The surface this binder covers is a stretch of beta strands and their adjoining loops on a fascin domain-containing protein from Pseudomonadota. The binder is a 66-residue minibinder that lays its second and third helices, and the loop between them, across that surface.

The target sequence is: MSSSGYIAIALQADDGLYLSRINRGSENPIEAAKKEIDVFSKFRVVTVGPQQIALLADNGLYLSRINRGATNPIEAAKQNVDVFCLFTVSNVGPNKITLRADNGLYLSRINRGSINPIEAAKERPDVFCEFAVTTFFE

The starting binder is: MTPEQIRVMEGSEEYRKFMKKINAIAHAFIVSGNKTEEGMRRIVRDLKRRVRRFARWFKAKHFPGQ

Predicted starting complex, target first:
């Protein structure tokens, strides 16, 4: 049974766009896509360890690293938290964080032309891995 | 507070400064090394209490006698 009282966050990438669940049919990738925060760009923070969080999207699925071979996109994909949903949080400035996936790679905006997926891609964090945080609580 | 009083408060510079402090507290929890479920509940309760206290102060200051 869910308890009242949680923190949700929006995450703004280096290009000024918010990370958002995008409905692409069978897949729900997280992409840097929204100029303004909306329901698809708010993620409930779930505590899963002292330095780790899971993130719950608007559709009730957890954000997860998905191994697609050459890439590791982050997708709203899991009904229950597993190791692929665990992100280690590090502070990199006022209201700014990095997120490191289970395989040790940092979540990064990746420019793929018309879309900017978030992928577990970087061994060392760079500006594309830094997300400005806006917080909400209910 | 009435809905109109709330709208006035939420548009104020006082509220913006207050909420910046609130967001810093929430951020500190998110980046902390001691996140627990009980800790989350406690911080949310504390932040809600601070917002209610600010709202009471704002009302007393800007809408006296109401």
């Amino acid at each position: 049974m869910s308890s009242s009282g949680y923190i949700a966050i929006a995450l703004q990438a280096d290009d000024g766009l918010y990370l958002s669940r995008i409905n692409r049919g069978s897949e729900n990738p997280i992409e840097a896509a929204k100029k303004e925060i909306d329901v698809f760009s708010k993620f409930r923070v779930v505590t899963v360890g002292p330095q780790q969080i899971a993130l719950l999207a608007d559709n009730g699925l957890y954000l997860s690293r998905i191994n697609r071979g050459a890439t590791n996109p982050i997708e709203a994909a899991k009904q229950n938290v597993d190791v692929f949903c665990l992100f280690t949080v590090s502070n990199v400035g006022p209201n700014k964080i990095t997120l490191r996936a289970d395989n040790g790679l940092y979540l990064s905006r990746i420019n793929r032309g018309s879309i900017n997926p978030i992928e577990a891609a970087k061994e060392r964090p760079d500006v594309f891995c830094e997300f400005a945080v806006t917080t909400f609580f209910e | 507070m009435t809905p109109e009083q709330i709208r006035v408060m939420e548009g104020s510079e006082e509220y913006r400064k207050f909420m910046k402090k609130i967001n810093a507290i929430a951020h500190a929890f998110i980046v902390s090394g001691n996140k627990t479920e009980e800790g989350m509940r406690r911080i949310v309760r504390d932040l809600k209490r601070r917002v209610r206290r600010f709202a009471r102060w704002f009302k007393a200051k800007h809408f006296p006698g109401q």

All structures and outcomes here are computed predictions, not laboratory measurements. Each design makes one or more swaps in the reference, meaning the best binder so far, and is compared with it.

Q: What does V31L, near the end of helix 2, do to the starting binder?

A: It ranks worse and is dropped. Like valine, the leucine rests against the target's Asn91, and it also reaches Ser90. However, binder His27 loses its hydrogen bond to target Asn91, and binder Asn34 and Lys35 lose their backbone pairing with target Pro50. Those losses may outweigh the added packing.

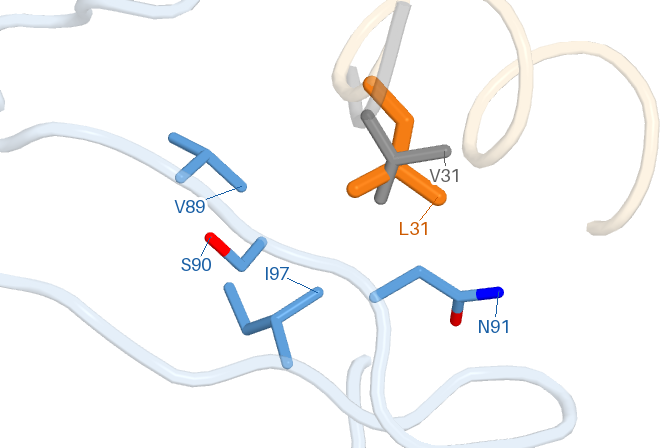
V31L is shown with the old side chain in gray, the new one in orange, and target Val89, Ser90, Asn91 and Ile97 in blue. Here and below, any dashes link polar atoms that lie close in one sampled model; the text follows the consensus of the predictions, so the two can differ.

Q: How does I22G, also in helix 2, fare?

A: Predicted affinity is lower, so isoleucine stays. It lies against the ring of target Phe137, which glycine hardly reaches. Binder Met19 picks up contact with that ring, apparently without compensating, and binder His27 loses its hydrogen bond to target Asn91. Glycine may also loosen the helix.

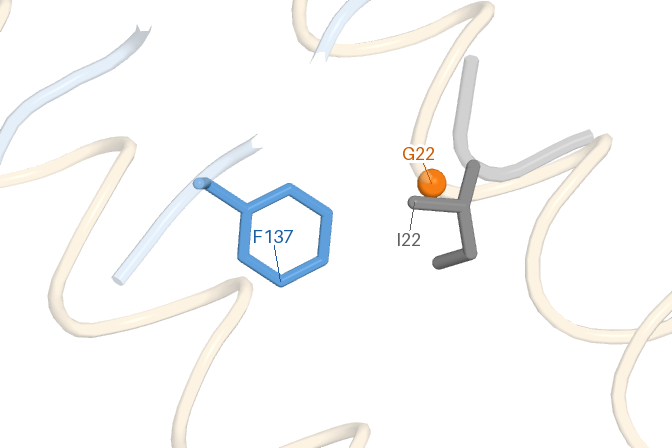
I22G appears beside target Phe137.

Q: What comes of placing two arginines in helix 3, E37R and K48R?

A: This design outperforms the start in silico and becomes the reference. Binder Arg48 keeps the lysine's contact with target Phe137 but leaves Glu138 for Gly5, hydrogen bonding to its backbone. Binder Arg37 only grazes target Thr47, to which the glutamate's backbone was bonded. Meanwhile, binder Asn23 shifts from target Thr135 to Phe136 and the backbone of Phe137, and binder Ala26 settles on target Ile7. Neither swap can be credited alone.

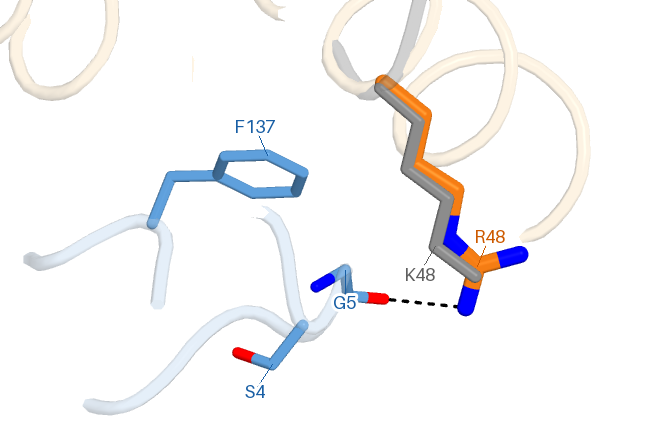
K48R is shown near target Ser4, Gly5 and Phe137, with the old binder overlaid on the new pose.

Q: What about I30N in helix 2, together with N34Q in the loop?

A: The pair ranks far worse and is discarded. No reliable placement on the target emerges, so only the old contacts offer clues. Binder Ile30 sits among the target's Ile7, Ile9 and Val45, whereas binder Asn34 merely brushes target Gln51. Burying a polar amide in that hydrophobic patch is the likelier cause, though the swaps are not tested separately.

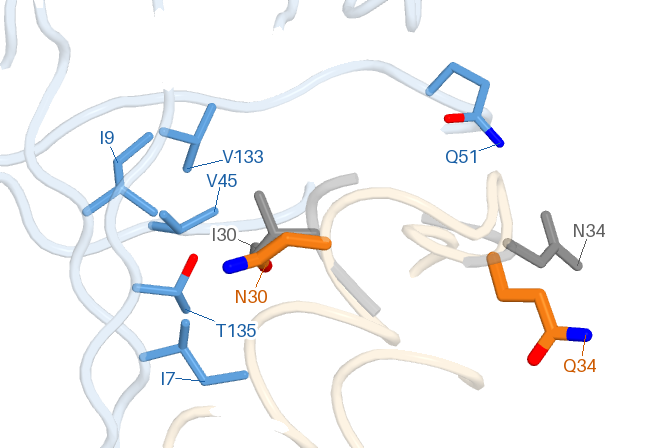
I30N and N34Q are overlaid on the earlier pose, with target Ile7, Ile9, Val45 and Gln51.

Q: How does K35G in the loop, paired with A55F in helix 3, compare?

A: It underperforms by a wide margin in silico, and the reference stands. Binder Lys35 hydrogen bonds to target Gln51 and lies against Gln51 and Val89; glycine only skims target residues 47 to 49. Binder Phe55 finds no lasting partner, and the alanine had scarcely met target Met1. A less firmly held loop is plausible, but the phenylalanine may contribute too.

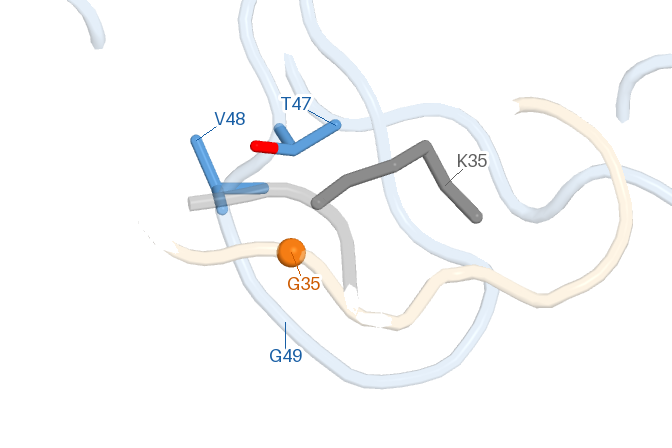
K35G is shown by target Thr47, Val48 and Gly49, with the old binder overlaid on the new pose.

Q: Suppose the loop takes K35F, while helix 3 takes R37H?

A: Predicted affinity is about the same, and neither swap is kept. Binder Phe35 gives up the lysine's hydrogen bonds but spreads over the target's Thr47, Gln51, Ile53 and Val89. Binder His37 bonds to the backbone of target Thr47, while binder Thr36 loses its bond to that residue. The gains and losses may cancel.

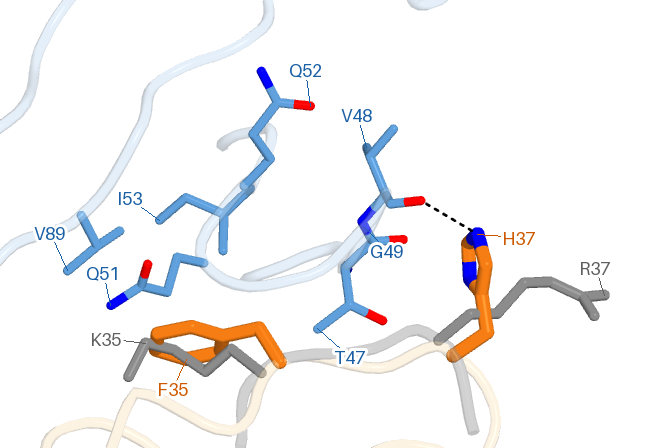
K35F and R37H face target Thr47, Gln51, Ile53 and Val89.

Q: What does V31L do now that the binder carries Arg37 and Arg48?

A: It ranks better and is carried forward. Both valine and leucine hydrogen bond through their backbone to target Asn91, and leucine loses the packing against target Val133, so the contacts do not explain the gain. The same swap ranks worse in the starting binder, which shows that its effect depends on the surrounding sequence.

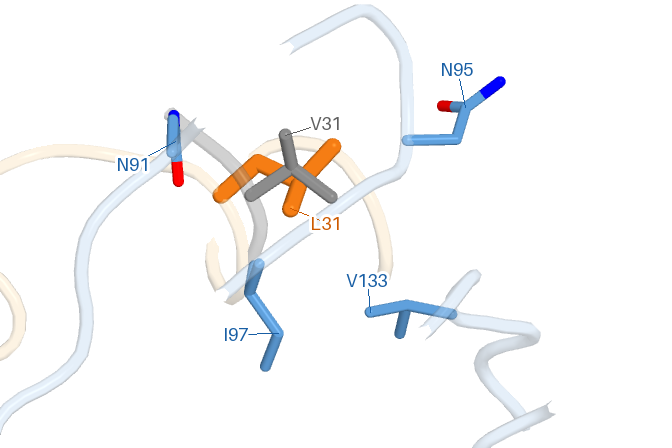
V31L lies near target Asn91, Asn95, Ile97 and Val133.

Q: How does helix 2 respond to A26Y?

A: Predicted affinity is far lower, so alanine remains. Its methyl group sits directly on target Ile7, and with tyrosine there is no dependable bound arrangement. The helix probably lies too close to the target here to admit a ring.

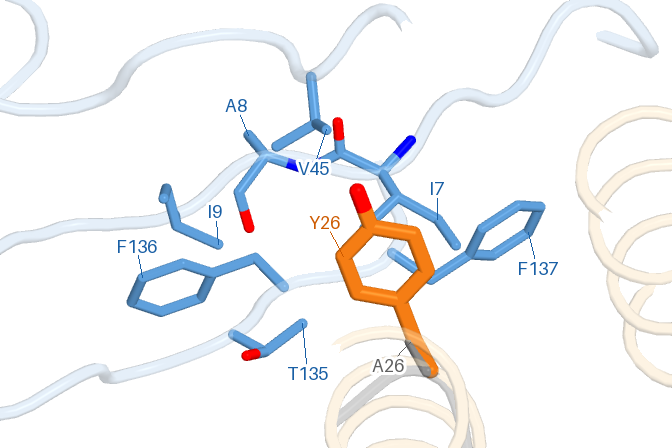
A26Y is overlaid on the earlier pose among target Ile7, Ile9, Thr135 and Phe137.

Q: What is the effect of I30V, one helical turn along?

A: The design ranks about level, and the reference keeps isoleucine. Valine, one carbon smaller, holds on to target Ile9 but lets go of Ile7 and Val45. Set beside the design containing I30N, this suggests that hydrophobic character matters more here than exact reach.

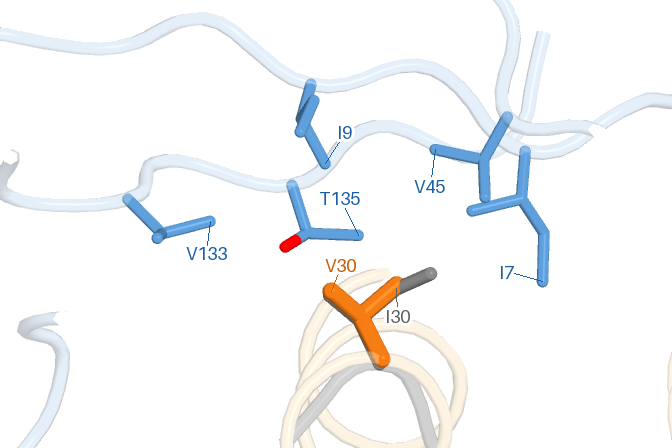
I30V is drawn with target Ile7, Ile9 and Val45.

Q: What follows from M9Y in helix 1 and R52N in helix 3?

A: Performance in silico is essentially unchanged, and the swaps are left behind. Neither binder position has a persistent contact with the target before or after, which probably explains why such different side chains are tolerated.

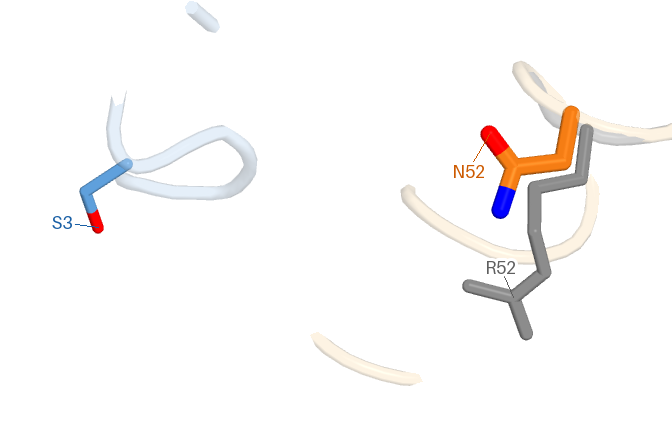
R52N is shown with target Ser3.

Q: How does A26L, an aliphatic swap in helix 2, turn out?

A: It ranks far worse and is set aside. As with tyrosine, the binder cannot be placed with confidence. Leucine is chemically a good match for target Ile7, the alanine's partner, so size is the likely problem in both designs.

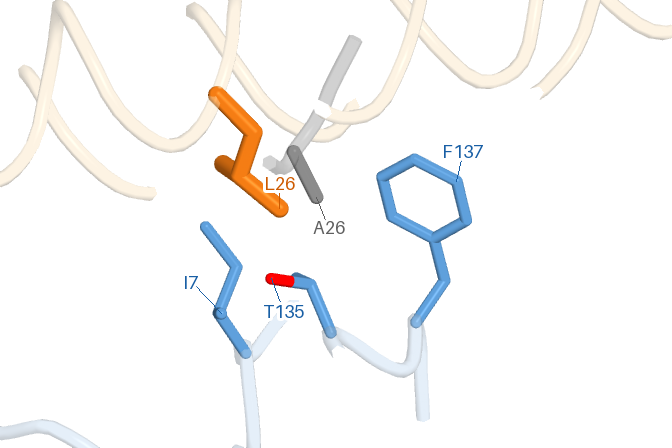
A26L is overlaid on the earlier pose beside target Ile7, Thr135 and Phe137.

Q: What happens with L31T in helix 2 and M40I in helix 3?

A: The design underperforms heavily in silico, leaving the reference as it is. Binder Thr31 preserves the backbone hydrogen bond to target Asn91. Binder Met40 spans the target's Ile7, Val45 and Thr47, but the shorter, branched isoleucine misses Ile7. The loop also rearranges, with binder Lys35 moving its backbone pairing from target Pro50 to Gln51. Lost reach at position 40 could be responsible, as could threonine's weaker taste for helices.

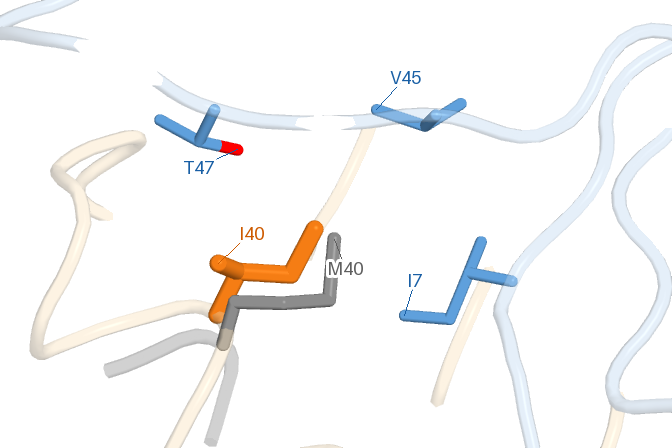
M40I sits opposite target Ile7, Val45 and Thr47.

Q: Where does R52S, alone in helix 3, leave the binder?

A: Predicted affinity holds about steady, and the swap is not adopted. Neither arginine nor serine engages the target consistently, in agreement with the earlier asparagine at this position.

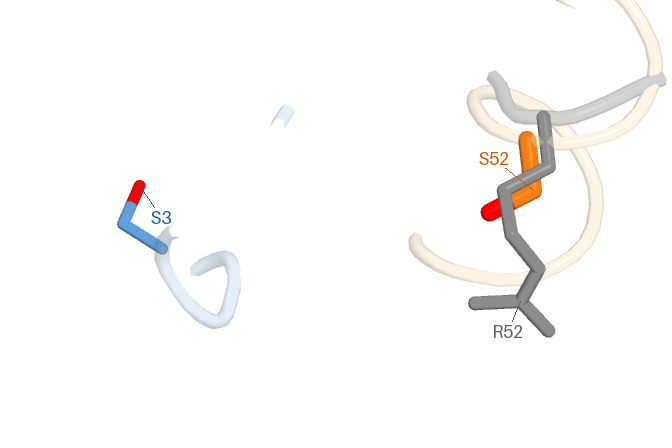
R52S is drawn with target Ser3.

Q: And K35V in the loop, combined with R52L in helix 3?

A: This design roughly ties in silico, so the reference is retained. Binder Lys35 touches target Thr47 and pairs with the backbone of Pro50; valine instead nestles against target Gln51 and bonds to it through its own backbone. Binder Leu31 gains contact with target Asn95, binder Thr36 loses its bond to target Thr47, and position 52 stays out of the interface. The loop seems to exchange one hold for a comparable one.

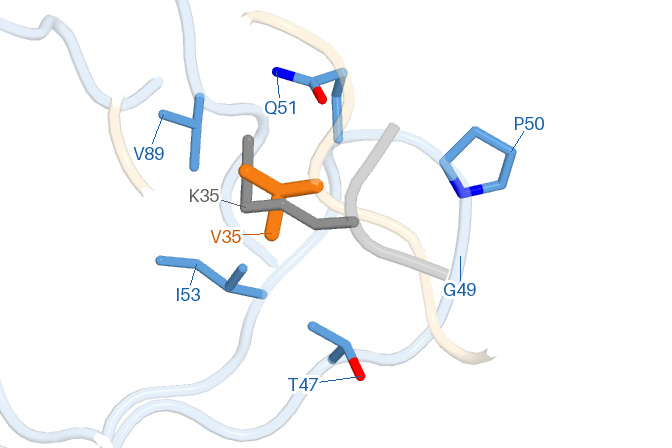
K35V is shown among target Thr47, Pro50, Gln51 and Val89.

Q: What does L47V do in helix 3?

A: It ranks worse, and leucine stays. Valine still meets target Phe137, but binder Val51 loses contact with that ring, and binder Arg48 loses its hydrogen bond to target Gly5. The shorter side chain may alter how the helix sits, at a cost that a new contact between binder Phe29 and target Thr47 does not repay.

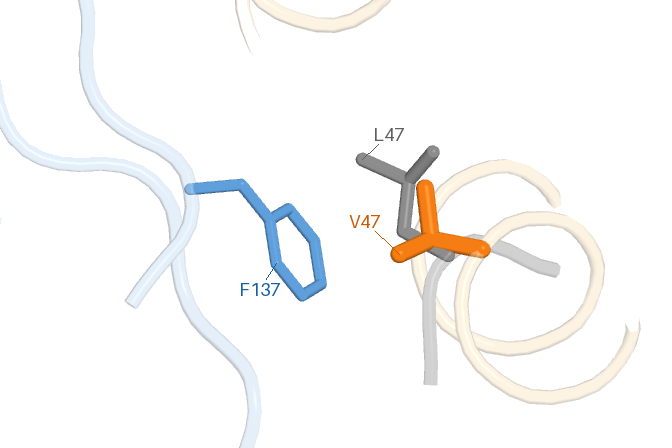
L47V appears next to target Phe137.

Q: How do two aromatic swaps, M19Y in helix 2 and M40F in helix 3, fare?

A: Predicted affinity is much lower, and both are rejected. Binder Tyr19 leans on target Phe137 and bonds to its backbone, where methionine made only a glancing contact. Binder Phe40 keeps the methionine's partners, target Ile7, Val45 and Thr47. These contacts do not account for the drop. A rigid ring may fit position 40 poorly, but that swap is not isolated.

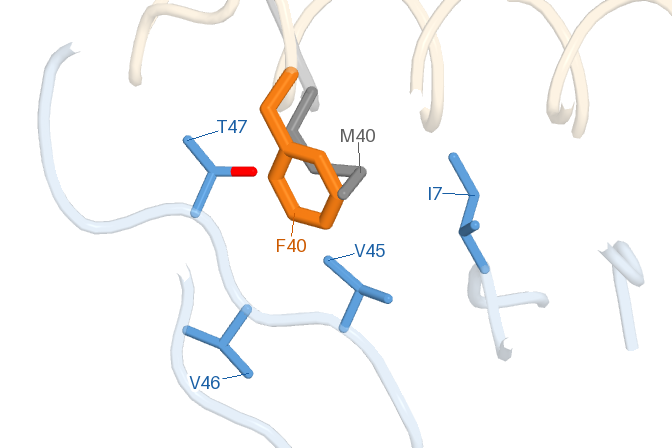
M40F is drawn against target Ile7, Val45 and Thr47.

Q: What results from K35L in the loop with R48Y in helix 3?

A: Predicted affinity is higher, and both swaps are kept. Binder Leu35 leaves the lysine's partners, target Thr47 and Pro50, to bond through its backbone to Gln51 and rest on Gln51 and Val89. Binder Tyr48 lies against target Ser3 and Ser4, in place of the arginine's contacts with Gly5 and Phe137. Binder Leu31, Asn34 and Arg37 also gain contacts with target Asn95, Gln51 and Thr47, respectively. Valine at position 35 makes similar bonds without a gain, so leucine's longer reach or the tyrosine may matter, but their shares cannot be separated.

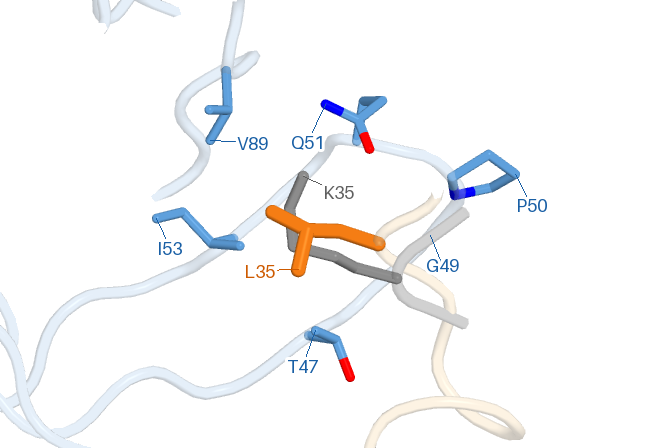
K35L is shown with target Thr47, Pro50, Gln51 and Val89.

That design is the best overall. It carries V31L, K35L, E37R and K48Y relative to the start, ranks far better than the start, and has a confidently predicted interface.

Its sequence is: MTPEQIRVMEGSEEYRKFMKKINAIAHAFILSGNLTREGMRRIVRDLYRRVRRFARWFKAKHFPGQ

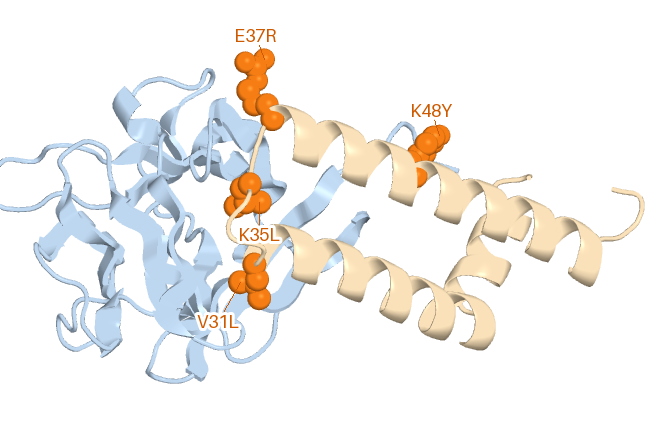
The whole final complex shows the target in pale blue and the binder in pale orange, with side chains that differ from the start as orange spheres.

The predictions favor a binder that covers two hydrophobic areas of this target. Over the target's Ile7, Ile9 and Val45, they favor a small alanine at binder position 26, isoleucine or valine at 30, and probably a flexible methionine at 40, although its replacements come only in paired swaps. Around target Phe137, they favor keeping binder Ile22 and Leu47, with Val44 and Val51 alongside.

At the edges, the preferred binder has Leu35 on target Gln51 and Val89, with loop backbone hydrogen bonds to Gln51, and Tyr48 against target Ser3 and Ser4. Binder Leu31, by target Asn91, is favored only after the swaps in helix 3, while binder positions 9 and 52 appear tolerant. The predictions argue against bulk at binder position 26 and against shortening 22 or 47. On the less direct evidence of paired swaps, they also discourage a polar residue at 30, glycine at 35, and isoleucine or phenylalanine at 40.